Engineer: The target is a nitroreductase from Actinomycetes: MKDRFTRFISRANVRVYRTTGGRLWNSMLGMPVLLLTVNGRRTGIARTKPVIYFEDDGSYVVVGSLGGEPTEPLWFRNLRAASTAAVQVGARTTDVDVLVVEGEERERLWKKATELASFFTAYQARTDRVFPLARLTPRA

The starting design is a 65-residue minibinder: EELSKEDQEKALKFMKAFNDFLDILYKNGGKATPEVLKAFKDLFKEHKEILDAFKKYYPPYYFGQ

Here is the predicted structure of the unmutated complex.
């Protein structure tokens, strides 16, 4: 039941957000949410997930924390493999370039994430996995 | 770990209530009209217990506020 309910909630969030142009179900734990769509390069099948984000220097930043689970979320693994993706923020859908940040830039953005949302610190305490971050830069 | 029998019943009740909300949303042309906003708020208020339990045990991007 847990897995079925989790998938139901995720799909419900996407349906409501998409249908209302992000006027409903646009936040989670006090942080804004976007819809992230990543196409499979081999199949062309688009998969859409609601993801917490913050803004930095004209880009959207997302964190592959999955609540501190020991494995990287599938949506982030797909994002890592992609050069581009699409995001819906409110009523606007935009193509983005994907950059998985490393080094000093990753550390800077991680610090910003924990300052904006303290729950990231609690998530990190649950696992030895270093959470990856991706910068999503609008192409248009 | 699986949900208790009580929590499974609450989850099924939410899933049914969400479908009723979708009927209201579609009748309003998919727009955030006052009727839709009230129905959405009531849905989360009436099922707060199971939604709060899931926030505690699941990644936050799966649940709204």
């Amino acid at each position: 039941m847990k897995d079925r309910f989790t998938r139901f909630i995720s799909r419900a969030n996407v349906r409501v957000y998409r249908t209302t142009g992000g006027r409903l179900w646009n936040s989670m734990l006090g942080m804004p949410v976007l819809l992230l769509t990543v196409n499979g390069r081999r199949t062309g099948i688009a998969r859409t997930k609601p993801v917490i984000y913050f803004e930095d220097d004209g880009s959207y930043v997302v964190v592959g924390s999955l609540g501190g689970e020991p494995t990287e979320p599938l949506w982030f693994r797909n994002l890592r493999a992609a050069s581009t993706a699409a995001v819906q923020v409110g009523a606007r859908t935009t193509d983005v370039d994907v950059l998985v940040v490393e080094g000093e830039e990753r550390e800077r953005l991680w610090k910003k994430a924990t300052e904006l949302a303290s729950f990231f610190t609690a998530y990190q305490a649950r696992t030895d996995r270093v959470f990856p971050l991706a910068r999503l830069t609008p192409r248009a | 770990e699986e949900l208790s029998k009580e929590d499974q019943e609450k989850a099924l009740k939410f899933m049914k209530a969400f479908n009723d909300f979708l009927d209201i949303l579609y009748k309003n042309g998919g727009k955030a009209t006052p009727e839709v906003l009230k129905a959405f708020k009531d849905l989360f208020k009436e099922h707060k217990e199971i939604l709060d339990a899931f926030k505690k045990y699941y990644p936050p991007y799966y649940f709204g506020q």

Where do they meet?

Analyst: The binder's two helices lie against a largely nonpolar stretch of the target, including F5, F8, I9, L24 and W25. Its N-terminus meets target M1 and K2, and its C-terminal end reaches loops around target M28 and L66. All structures and binding effects here are computed, not measured. Each design is compared with the template, the best one so far.

Engineer: What does L51A do in the binder's second helix?

Analyst: The calculation strongly disfavors it. Leucine only grazes target F5 and I9, yet with alanine the binder cannot be placed reliably. Such light contacts hardly explain that, so leucine may support the binder's own packing.

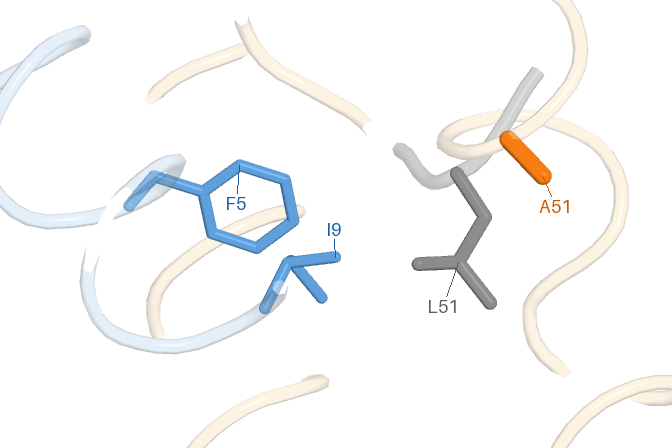
L51A near target F5 and I9, with the old side chain gray, the new one orange and target residues blue. Dashes in these pictures mark polar contacts in a single prediction; the text counts only contacts that most of the models share.

Engineer: And L3R, in the N-terminal loop?

Analyst: It is heavily disfavored too. Leucine rests against target M1 and K2, whereas arginine leaves no dependable model of the complex. A positive charge probably suits neither the greasy methionine nor the like-charged lysine.

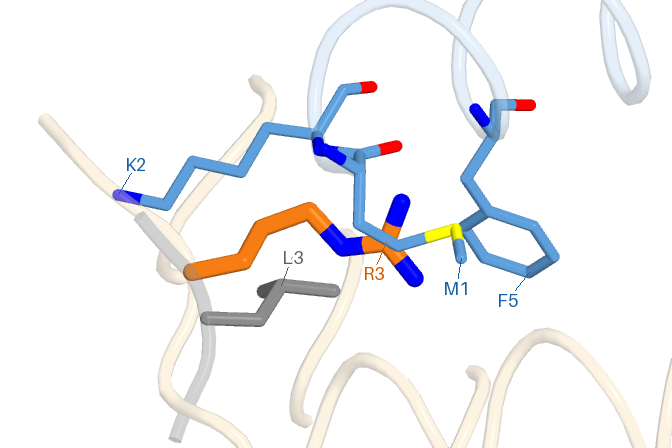
L3R, laid onto the earlier design's pose, with target M1, K2 and F5.

Engineer: What about A11R, in the first helix?

Analyst: That is also strongly disfavored. Alanine sits against target F5, and with arginine the binding arrangement becomes uncertain. A long, charged side chain may not fit so close to the ring.

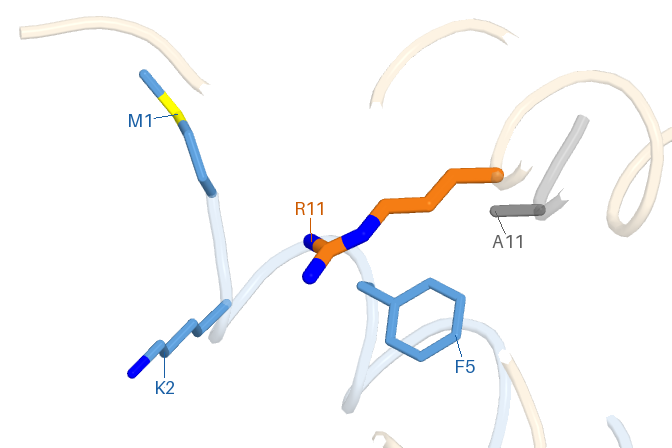
A11R with target M1, K2 and F5.

Engineer: Back at position 51, how does L51Y fare?

Analyst: The calculation disfavors it by a wide margin. Leucine's light touch on target F5 and I9 again gives way to an unreliable complex. With both a smaller and a larger replacement faring badly, the position seems to need something of leucine's size and shape.

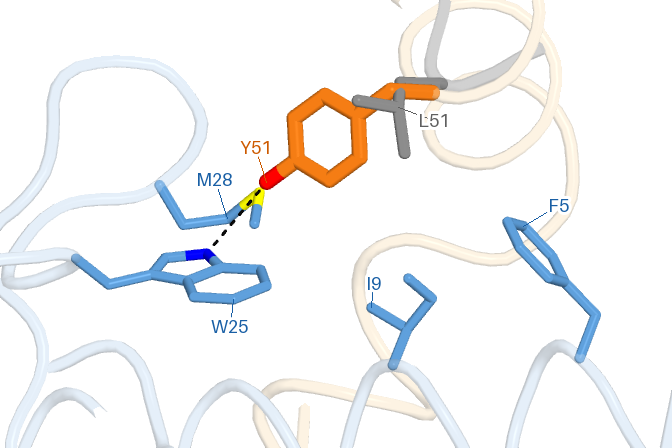
L51Y with target F5, I9, W25 and M28.

Engineer: What comes of L37E, in the second helix?

Analyst: It is favored and becomes the template. Leucine packs against target L24. Glutamate only brushes it, while binder A32 gains contact with it. Less direct packing is no obvious advantage, but the position may be exposed enough to suit a charge, with A32 taking over.

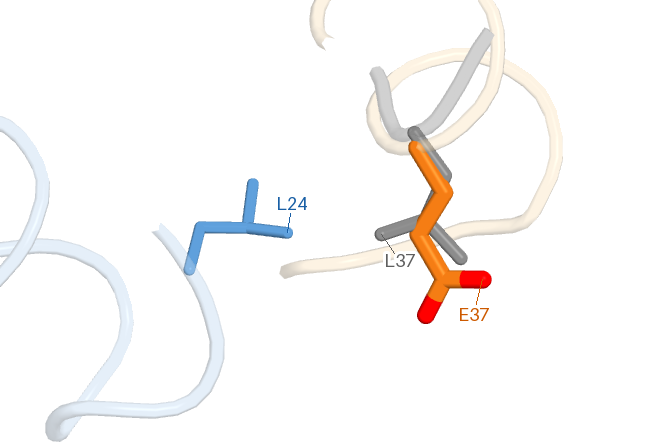
L37E beside target L24.

Engineer: And A32Y, in the loop between the helices?

Analyst: The calculation disfavors it. Tyrosine keeps alanine's contacts with target R23 and L24 and adds T20, while binder Y62 gains a hydrogen bond to target W25. These gains don't explain the result, though the bulk might strain the loop.

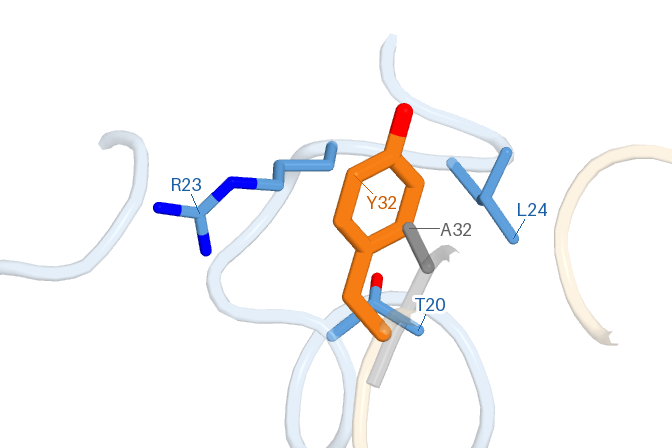
A32Y with target T20, R23 and L24.

Engineer: How about E2L, near the N-terminus?

Analyst: It is disfavored. Glutamate hydrogen-bonds to the backbone of target M1 and K2 and leans on M1, whereas leucine holds no lasting contact. Its side chain cannot form hydrogen bonds, which probably costs this end an anchor.

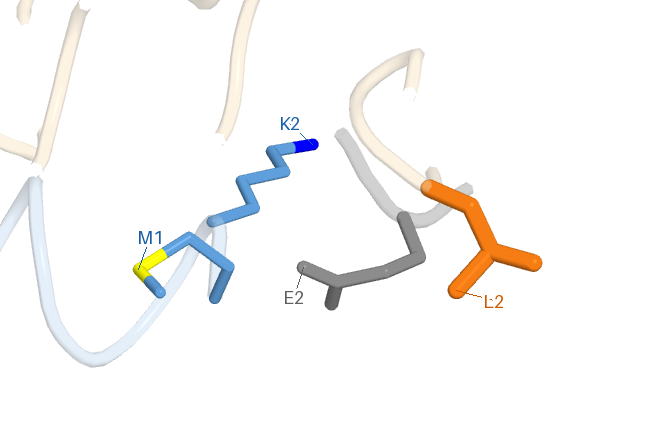
E2L with target M1 and K2.

Engineer: What does F44Y do in the second helix?

Analyst: The calculation strongly disfavors it. Phenylalanine lies against target W25, and tyrosine yields no trustworthy placement. The only addition is a hydroxyl, which may be costly to bury without a polar partner.

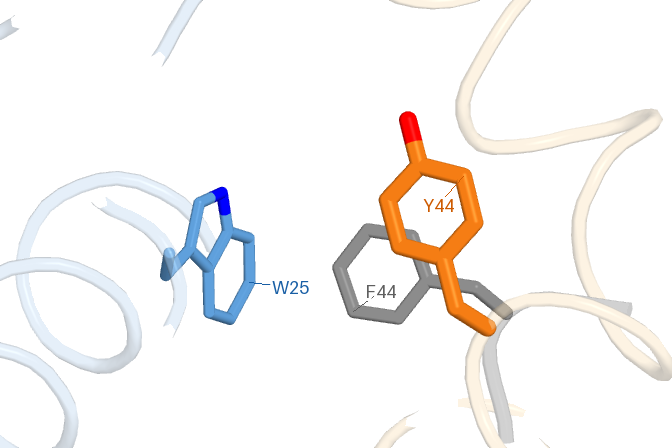
F44Y beside target W25.

Engineer: And Q65S, at the binder's C-terminus?

Analyst: The calculation is indifferent, so glutamine stays. In the template it contacts target I52 and shares a backbone hydrogen bond with target L66. Serine merely skims these and nearby residues, suggesting that those contacts contribute little.

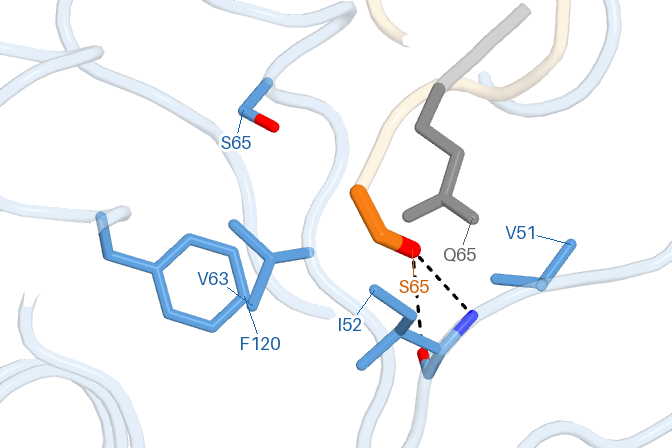
Q65S, with the old binder laid onto the new pose, near target V51, I52, V63, S65 and F120.

Engineer: Returning to position 11, what about A11F?

Analyst: It is disfavored. Phenylalanine extends alanine's contact with target F5 to F8 and I9, and binder L3 also reaches F5. However, binder E2 loses its packing on target M1 and its hydrogen bonds to M1 and K2. Taken with A11R, this suggests that bulk here disturbs the neighboring fit.

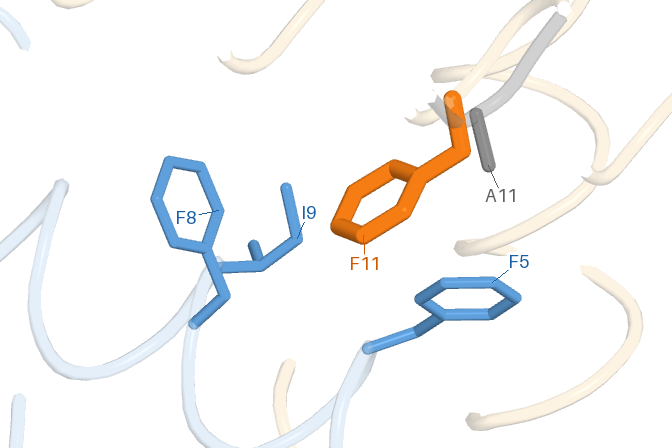
A11F with target F5, F8 and I9.

Engineer: How does F63V fare, late in the second helix?

Analyst: It comes out about even and is not kept. Both side chains lie against target M28, so the aromatic ring appears dispensable for that contact.

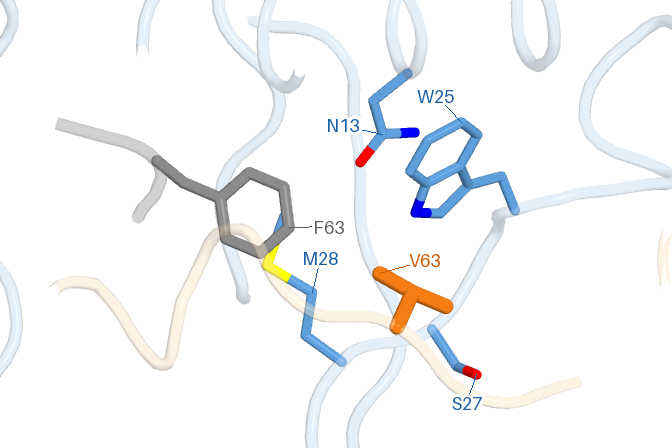
F63V, with the old binder laid onto the new pose, near target N13, W25, S27 and M28.

Engineer: And K55M, in the same helix?

Analyst: The calculation favors it, and it joins L37E in the template. Lysine has no persistent contact with the target, while methionine settles against target M28 and L29. A flexible, uncharged chain plausibly covers this nonpolar patch better.

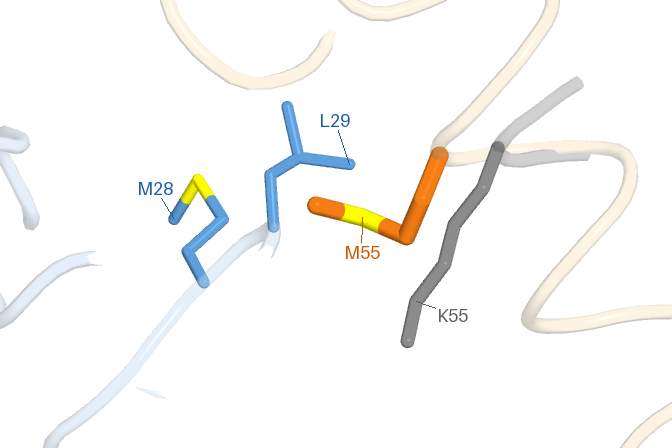
K55M with target M28 and L29.

Engineer: What happens with F14A, in the first helix?

Analyst: It is sharply disfavored. Phenylalanine spans target F5, F8 and I9, but alanine reaches only F5. Binder E2 loses part of its hold on target M1 and K2, and binder M15 loses target R4. Binder F18 and N19 pick up contacts, which apparently cannot replace the ring.

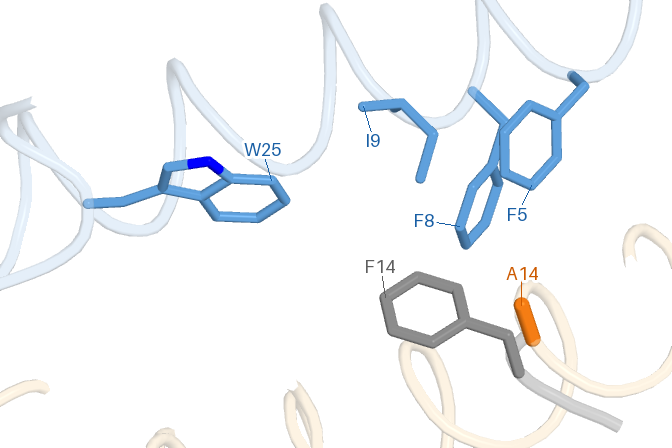
F14A with target F5, F8, I9 and W25.

Engineer: What about Y61R, toward the end of the second helix?

Analyst: It is neither favored nor disfavored, and the template stands. Tyrosine touches target T6, whereas arginine just grazes target E69, without a salt bridge. Binder P59 also loses target Y123, so these contacts seem to matter little.

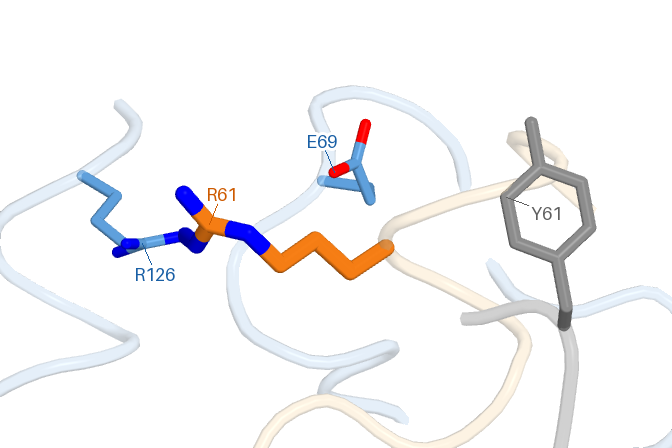
Y61R, with the old binder laid onto the new pose, near target E69 and R126.

Engineer: And L22E, in the first helix?

Analyst: It is favored by the calculation and enters the template. Leucine scarcely reaches target R15, while glutamate forms a salt bridge with it. Pairing opposite charges beside the nonpolar patch is the likely benefit.

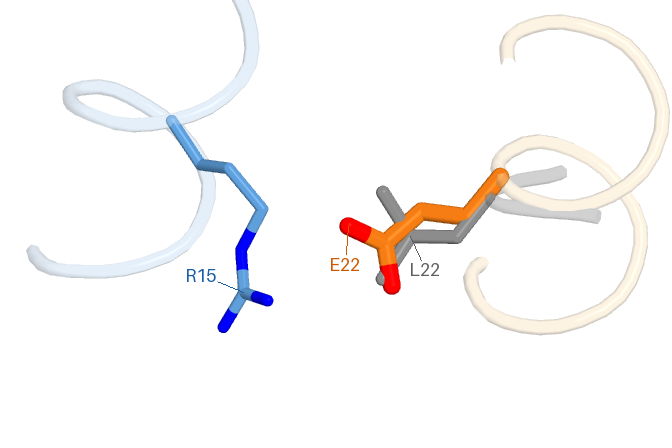
L22E beside target R15.

Engineer: How does P60G fare, in the second helix?

Analyst: The result is essentially level, so proline remains. It lies against target L66, G67 and E69, while glycine only brushes L66 and G67. Binder F18 gains contact with target W25, which may compensate, or the loop contact may simply be minor.

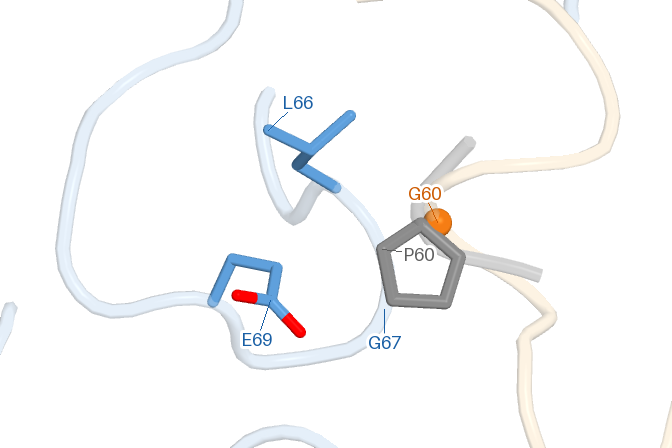
P60G with target L66, G67 and E69.

Engineer: Which design is best overall?

Analyst: The one carrying L37E, K55M and L22E. It is strongly favored over the start, and its interface is predicted with confidence. Its sequence is: EELSKEDQEKALKFMKAFNDFEDILYKNGGKATPEVEKAFKDLFKEHKEILDAFMKYYPPYYFGQ

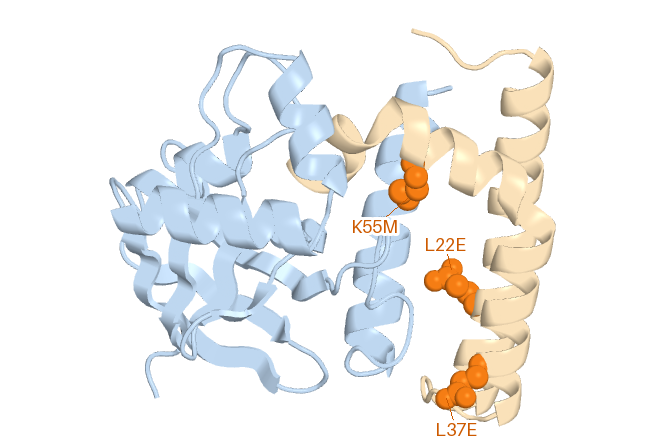
The final complex, with the target pale blue, the binder pale orange and side chains that differ from the start as orange spheres.

Engineer: So what does this target want from a binder?

Analyst: The predictions favor a closely fitted nonpolar core, with binder F14 across target F5, F8 and I9, and binder F44 against target W25. They prefer a small side chain at binder position 11 and leucine at 51. At the N-terminus, they favor a hydrogen-bond acceptor at position 2 and a nonpolar residue at 3, facing target M1 and K2.

Around that core, predicted binding improves with methionine at 55 against target M28 and L29, glutamate at 22 opposite target R15, and glutamate at 37, for less clear reasons. Binder positions 60, 61, 63 and 65 each tolerate the one change tried, without benefit.

The calculation argues against trimming F14 or L51, adding bulk at 11, 32 or 51, and placing a hydroxyl at 44, leucine at 2 or arginine at 3. Extra contacts alone do not ensure better predicted binding.